User: The target is 3-dehydroquinate dehydratase from Enterococcaceae: MSKLKVRNLELGKGKPKVCVPLVAKNFEELFSEALRISQLDCDVIEWRADYFMYAHDERFMKKAAYFVRYAIDDKPLIFTYRTLQEGGGQHIGLDDYIKLNRMMMDTGLVDVVDLEFEMVLEKPSDIMVHAKEKNVKVLLSKHNHLLTPEKNQMYETIKDMYQLGGDISKLSVTPNSQQDVLNVLEISNKVKENHPEIPFVLISMGEMGQLSRMTGELYGSVLTYASNGKYLSAPGQLPISVVREGMEVIGYKRGSK

The starting binder is a nanobody: QVQLVESGGGLVQAGGSLRLSCTASGYTFIFAIMAWYRQAPGKERELVAAIDPDGDANYADSVKGRFTISRDNTKNTVSLQMDSLKPEDTAVYYCNAMRPPTRDRPPKKFWGQGTQVTVSS

Modelled complex:
């Protein structure tokens, strides 16, 4: 049984699912890029709305979501407004962040909303309850672009995201040594073994951490993020074909084809 | 209920032109995206052109400059003018529209039955 189902996609069953970013500044670019990306060999599309020039206009965002859903058809869609503090493209205040994400849940056009763990903790709101009411899954996320936290801190962060009500716990960290990458893999395995109920993604970013993007079948991450051929949404993302080939090699089992 | 009906397909020599038309009934698609797809034998269905409610069009690279999509909201129709046709344009062409969501109703895509376009060399 998969850990989580999003449309017909079963997260936690088999190999990690491949997610690619949709990035566009305006409507023309958004629709044409969504059409292009829908044809790529990816399992999930993440709309990085923090690059969209009309992201603060609710009427335009509803129109944009309709265009994206049309273009990608039944493919699972993650809505993400990445804040500047966590590496995003545009500033947004906390109240507007909550309002935007609630509105996107209300559209019925997105399957998953990426909510930054620190933003949810900073202001009490019913956003987690609202997501359940709208049958929208919540990916709770946190990014450290400077370092890899202590092992126990990474482990507890993933658990805390789940206990707060996240359907997927995502933590992305930056390695400053190969030991940092090993620590990410060790904690990934610890979460997999001790908490099989938690769908999670634990990424060591950058070129140094690329191994973590291909090893989720062994260490438990349910998603892996790849470039869309034009954009990297985070340091160290690989082309889709490279990620899929790497996962095939690492997950090879004698007698399967 | 909601129906999309294509017309205008047929046999044409390479370099020729055809105009496809699709009339919708059972719902007025004035605020919807409307589009043309095609499916050649042994291939997957692919987008040819789409037009949004504001009249802005998007085209597959293989047809840019040769095909023109347009809509007539008073007649609830979408049309595809196909010029400079090539044998590789041979396919069944399908009309498509997506009804926008309301507060209480999810969006839904509707498909026509298709019309054959054959381009002879």
């Amino acid at each position: 049984m998969s850990k989580l189902k999003v449309r017909n996609l079963e997260l936690g069953k088999g190999k990690p699912k491949v997610c690619v970013p949709l990035v566009a500044k305006n409507f023309e670019e958004l629709f044409s890029e969504a059409l292009r990306i829908s044809q790529l060999d990816c399992d999930v599309i993440e709309w990085r709305a923090d690059y969209f020039m009309y992201a603060h206009d609710e009427r335009f965002m509803k129109k944009a979501a309709y265009f994206v859903r049309y273009a990608i058809d039944d493919k699972p869609l993650i809505f993400t407004y990445r804040t500047l503090q966590e590496g995003g493209g545009q500033h947004i205040g906390l109240d507007d962040y909550i309002k935007l994400n609630r509105m996107m849940m209300d559209t019925g056009l997105v399957d998953v909303v990426d909510l930054e763990f620190e933003m949810v903790l900073e202001k009490p709101s019913d956003i987690m309850v609202h997501a359940k009411e709208k049958n929208v899954k919540v990916l709770l996320s946190k990014h450290n672009h400077l370092l890899t936290p202590e092992k126990n801190q990474m482990y507890e962060t993933i658990k805390d995201m789940y206990q707060l009500g996240g359907d997927i716990s995502k933590l992305s960290v930056t390695p400053n040594s190969q030991q940092d990458v090993l620590n990410v893999l060790e904690i990934s395995n610890k979460v997999k073994e001790n908490h099989p109920e938690i769908p999670f993604v634990l990424i060591s970013m950058g070129e140094m951490g690329q191994l973590s993007r291909m090893t989720g079948e062994l260490y438990g991450s349910v998603l892996t993020y790849a470039s869309n051929g034009k954009y990297l949404s985070a340091p160290g993302q690989l082309p889709i074909s490279v990620v899929r080939e790497g996962m095939e090699v690492i997950g090879y089992k004698r007698g399967s084809k | 209920q909601v129906q999309l009906v294509e017309s205008g397909g047929g046999l044409v020599q390479a370099g020729g032109s055809l105009r496809l038309s699709c009339t919708a009934s059972g719902y007025t698609f004035i605020f919807a995206i409307m589009a043309w797809y095609r499916q050649a034998p042994g291939k997957e269905r692919e987008l040819v052109a789409a037009i949004d409610p504001d009249g802005d069009a998007n085209y597959a690279d293989s047809v840019k400059g040769r095909f023109t999509i347009s809509r007539d909201n008073t007649k609830n129709t979408v049309s595809l003018q196909m010029d400079s046709l090539k044998p590789e344009d041979t396919a069944v062409y399908y009309c498509n529209a997506m009804r926008p969501p309301t507060r209480d109703r999810p969006p839904k895509k509707f498909w026509g039955q298709g019309t054959q376009v054959t381009v002879s060399s």

Where does it sit?

Model: It lies against a mostly helical patch that includes the target's F31, L35, K63, Y66, F67, R69 and Y70, bordered by loop residues D73, D74 and L109. Numbering is sequential along each chain, not by an antibody scheme. All structures and binding effects here are predicted rather than measured.

User: The binder's D54, in CDR2, forms a salt bridge with the target's K63. What does D to E at position 54 do?

Model: The mutation is computed to be neutral, so the starting design remains the running best. E54 keeps the salt bridge, suggesting that either acid can reach the flexible lysine.

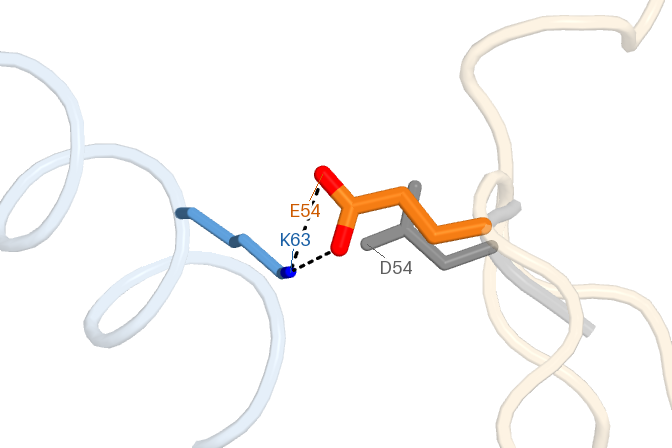
D to E at position 54 beside the target's K63, with the old side chain gray, the new one orange and target residues blue. Dashes in these pictures mark polar contacts in a single prediction; only those that persist from model to model count as bonds in the text.

User: In CDR3, R99 only grazes the target's Y66. What about R to D at position 99?

Model: That is computed to be unfavorable, and the candidate has no reliable placement on the target. So faint a contact hardly explains this; reversing the charge may disturb the loop.

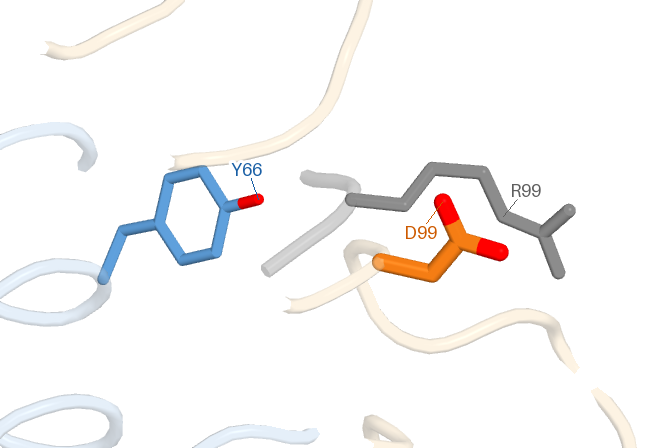
R to D at position 99, with the target's Y66.

User: P101, also in CDR3, rests against the target's L109. How does P to R at position 101 fare?

Model: It is computed to be unfavorable, leaving the binding geometry uncertain. Proline restricts the backbone, so replacing it may loosen the loop.

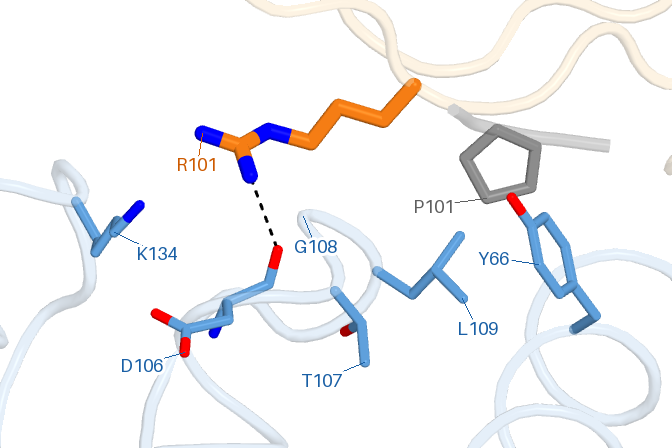
P to R at position 101, near the target's Y66, G108 and L109.

User: N96, at the base of CDR3, hydrogen-bonds to the target's Y70 and lies against it. And N to R at position 96?

Model: This candidate is computed to be strongly unfavorable, with no dependable pose. Arginine is probably too long for the space beside Y70.

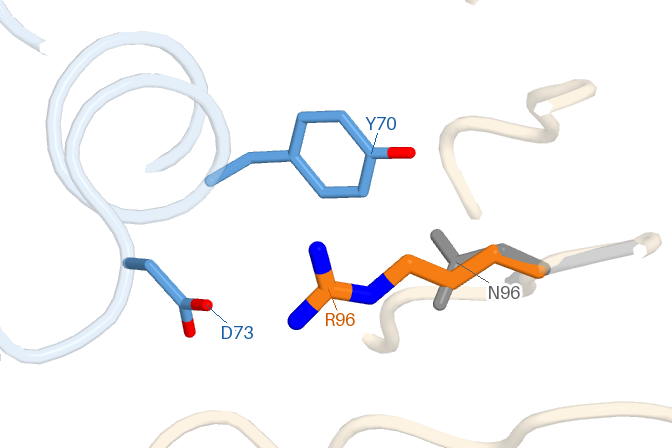
N to R at position 96, laid onto the earlier design's pose, with the target's Y70 and D73.

User: With that same Y70 contact as the baseline, what about N to W at position 96?

Model: Tryptophan, too, is computed to be strongly unfavorable, and the complex is again poorly defined. Both replacements are large, which suggests that the position needs a compact hydrogen-bonding group.

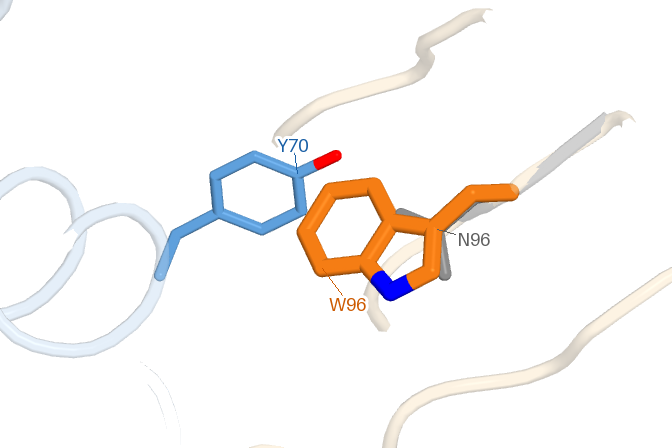
N to W at position 96, laid onto the earlier design's pose, with the target's Y70.

User: CDR1's I33 touches the target's F31, Y66, F67 and Y70, and makes a backbone hydrogen bond to Y66. What happens with I to S at position 33?

Model: The change is computed to be highly unfavorable, and no trustworthy arrangement emerges. Small, polar serine presumably cannot fill the space among those aromatic rings.

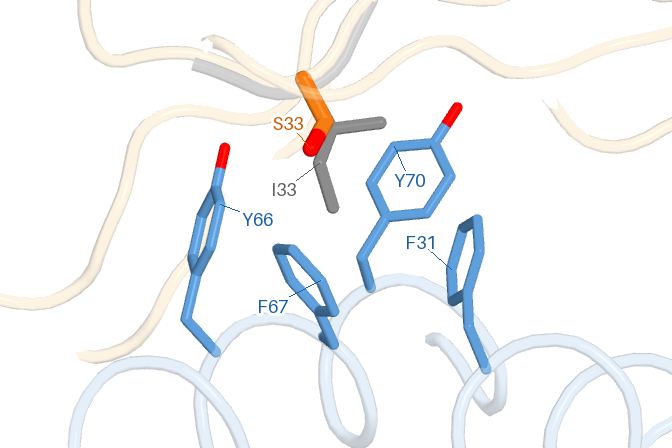
I to S at position 33, laid onto the earlier design's pose, with the target's F31, Y66, F67 and Y70.

User: N58, in CDR2, contacts the target's F31, S32 and L35. What about N to F at position 58?

Model: This is computed to be favorable and becomes the running best. F58 meets the target's F27, F31 and F67, an aromatic cluster that likely suits a ring better than an amide.

Other contacts shift as well. The binder's L47 reaches the target's F31, while D52 and D54 gain salt bridges to K63 and R59, respectively. The binder's I33 leaves the target's F31, P53 leaves F67, and P107 leaves L109.

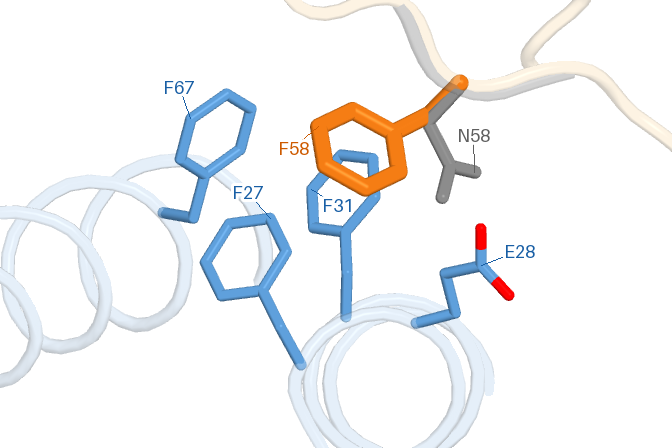
N to F at position 58, with the old binder laid onto the new pose, beside the target's F27, E28, F31 and F67.

User: CDR3's M98 lies against the target's Y66, R69 and Y70, with a backbone hydrogen bond to Y66. What does M to W at position 98 do?

Model: Added to F58, it is computed to be strongly favorable, giving a new running best. W98 keeps those neighbors and hydrogen-bonds to the target's D73 in place of Y66. The indole probably helps by offering both a broad face and an NH donor.

The binder's P53 now touches Y66, P107 touches D73, and P101 moves from L109 to R69. Its I33 loses the backbone bond to Y66, and D54 loses the bridge to R59.

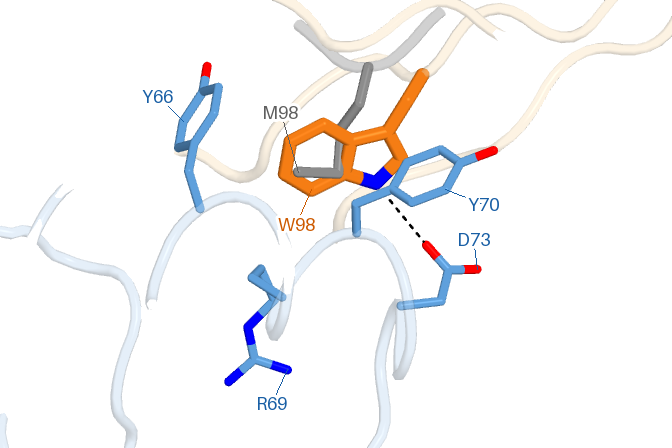
M to W at position 98, with the target's Y66, R69, Y70 and D73.

User: Given W98's packing and its bond to the target's D73, how does W to L at position 98 compare?

Model: Leucine is computed to be strongly unfavorable, with no convincing placement. Hydrophobicity alone seems insufficient: branched leucine lacks methionine's reach and tryptophan's ring and donor.

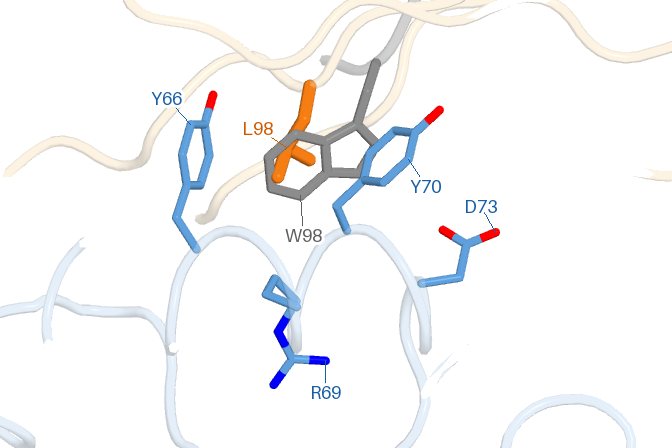
W to L at position 98, with the target's Y66, R69, Y70 and D73.

User: P101 now sits against the target's R69. What about P to A at position 101?

Model: The mutation is computed to be very unfavorable. A101 makes no lasting contact, W98 loses its bond to the target's D73, and P107 leaves D73 and D74. These wider losses suggest that proline shapes the whole loop.

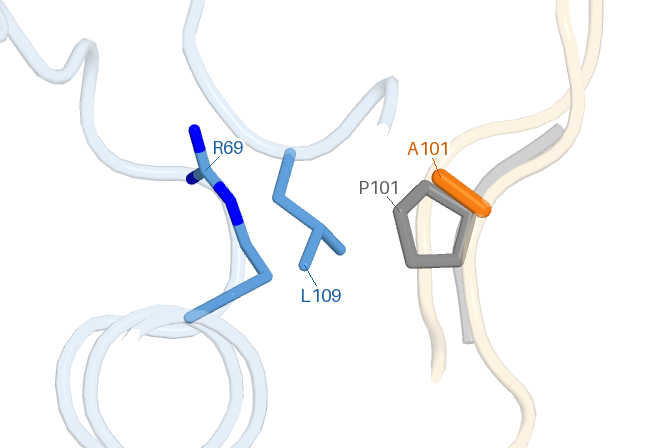
P to A at position 101, with the target's R69 and L109.

User: R99 has no persistent target contact in the running best. What does R to T at position 99 do?

Model: It is computed to be unfavorable. T99 also stays clear of the target, while the binder's N96 stops packing against Y70 and P101 picks up L109. As with aspartate, direct contacts don't explain it; arginine's length or charge may support CDR3.

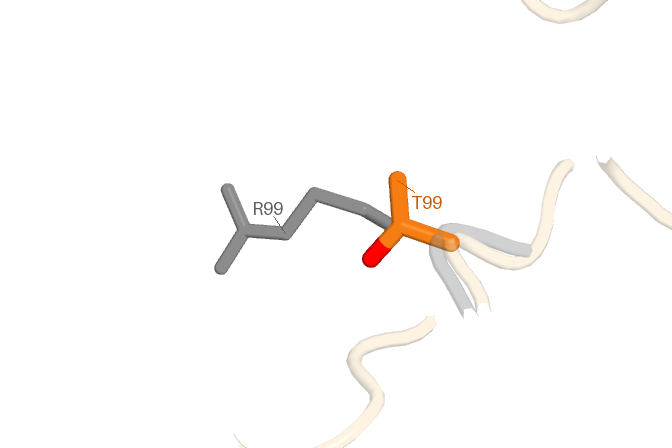
R to T at position 99, with no target residue close enough to be drawn.

User: The binder's own F31, in CDR1, makes a backbone hydrogen bond to the target's Y66. And F to H at position 31?

Model: This candidate is computed to be about neutral, and the running best stands. H31 keeps the bond, which does not require a particular side chain.

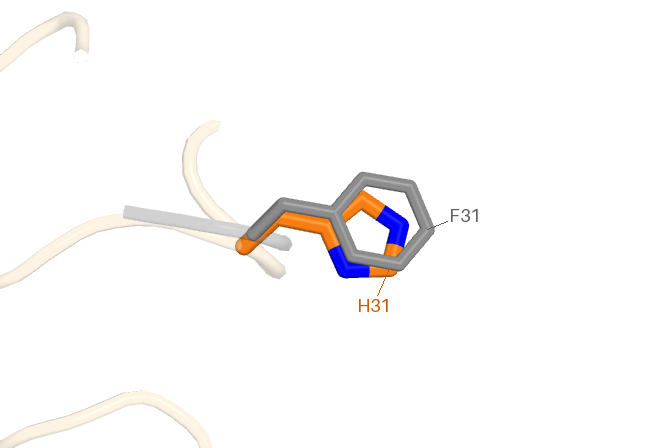
F to H at position 31, with no target residue close enough to be drawn.

User: Back at P101, against the target's R69, what about P to L at position 101?

Model: That is computed to be strongly unfavorable. L101 only brushes the target's G108. The binder's F31 and P53 lose their contacts with Y66, and W98 loses its bond to D73. Charged, small and hydrophobic replacements all fall short, pointing to proline's rigidity.

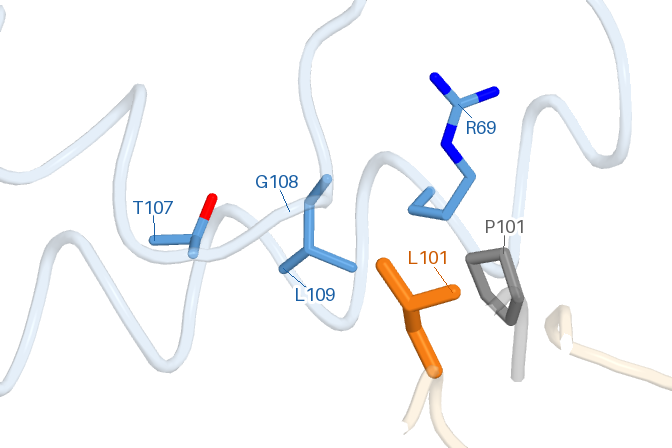
P to L at position 101, with the target's R69, T107, G108 and L109.

User: CDR2's D56 lies against the target's K63 and forms a salt bridge with it. What happens with D to R at position 56?

Model: The reversal is computed to be highly unfavorable. R56 contacts the target's F27 instead, W98 loses its bond to D73, and P101 gains L109. Trading a salt bridge for like charges near K63 is the likely cost.

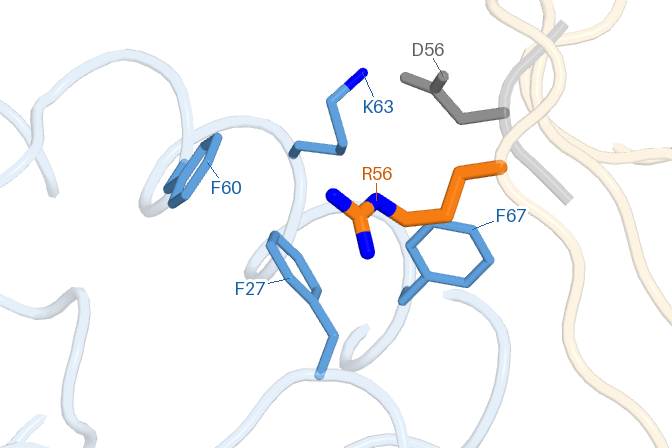
D to R at position 56, with the target's F27, F60, K63 and F67.

User: P107, in CDR3, rests on the target's D73 and D74. How does P to A at position 107 fare?

Model: Alanine is computed to be unfavorable. It scarcely reaches D74, and the binder loses N96's packing on Y70, W98's bond to D73 and P101's contact with R69. This proline probably braces the loop too.

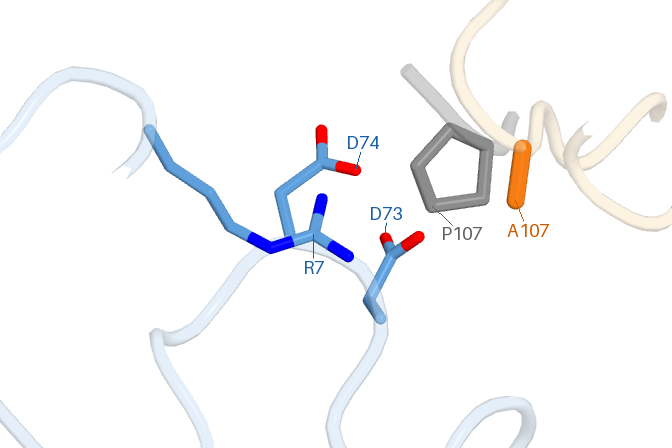
P to A at position 107, with the target's R7, D73 and D74.

User: CDR2's D52 forms a salt bridge with the target's K63 and touches F67. What about D to K at position 52?

Model: It is computed to be strongly unfavorable. K52 lies against the target's Y66 and F67, but the bridges from positions 52, 54 and 56 to K63 all vanish, as does P53's contact with Y66. A positive charge apparently disrupts the whole acidic cluster.

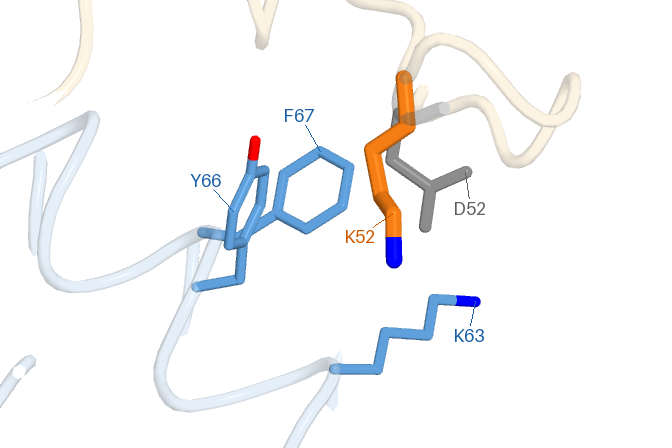
D to K at position 52, with the target's K63, Y66 and F67.

User: Which design is best overall?

Model: The one combining N to F at position 58 with M to W at position 98. It is computed to be far more favorable than the start, with a confidently modelled interface in which F58 now lies against the target's E28 and F31.

Its sequence is: QVQLVESGGGLVQAGGSLRLSCTASGYTFIFAIMAWYRQAPGKERELVAAIDPDGDAFYADSVKGRFTISRDNTKNTVSLQMDSLKPEDTAVYYCNAWRPPTRDRPPKKFWGQGTQVTVSS

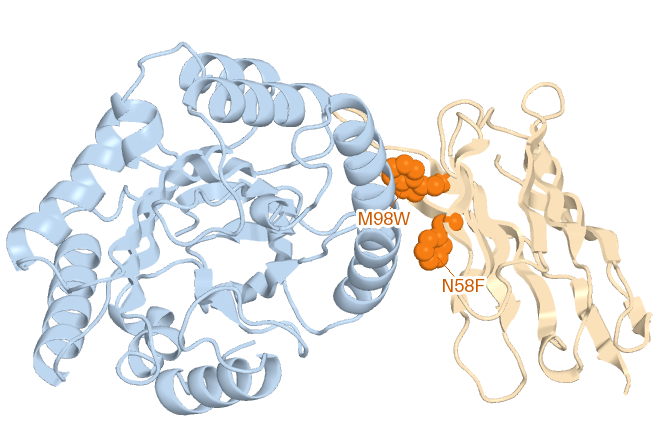
The final complex, with the target pale blue, the binder pale orange and the side chains that differ from the start as orange spheres.

User: What does this target want from a binder?

Model: The predictions favor covering its aromatic patch with hydrophobic side chains: isoleucine at binder position 33 against Y66, F67 and Y70, phenylalanine at 58 against the target's F31, and tryptophan at 98, which also hydrogen-bonds to D73. They favor compact asparagine at 96 for Y70, and acids at 52, 54 and 56 around K63. Prolines at 101 and 107 and arginine at 99 are preferred, probably for loop shape. Glutamate at 54 and histidine at 31 are tolerated.

They disfavor positive charges at 52 or 56, bulk at 96, serine at 33, leucine at 98, and replacing either of those prolines.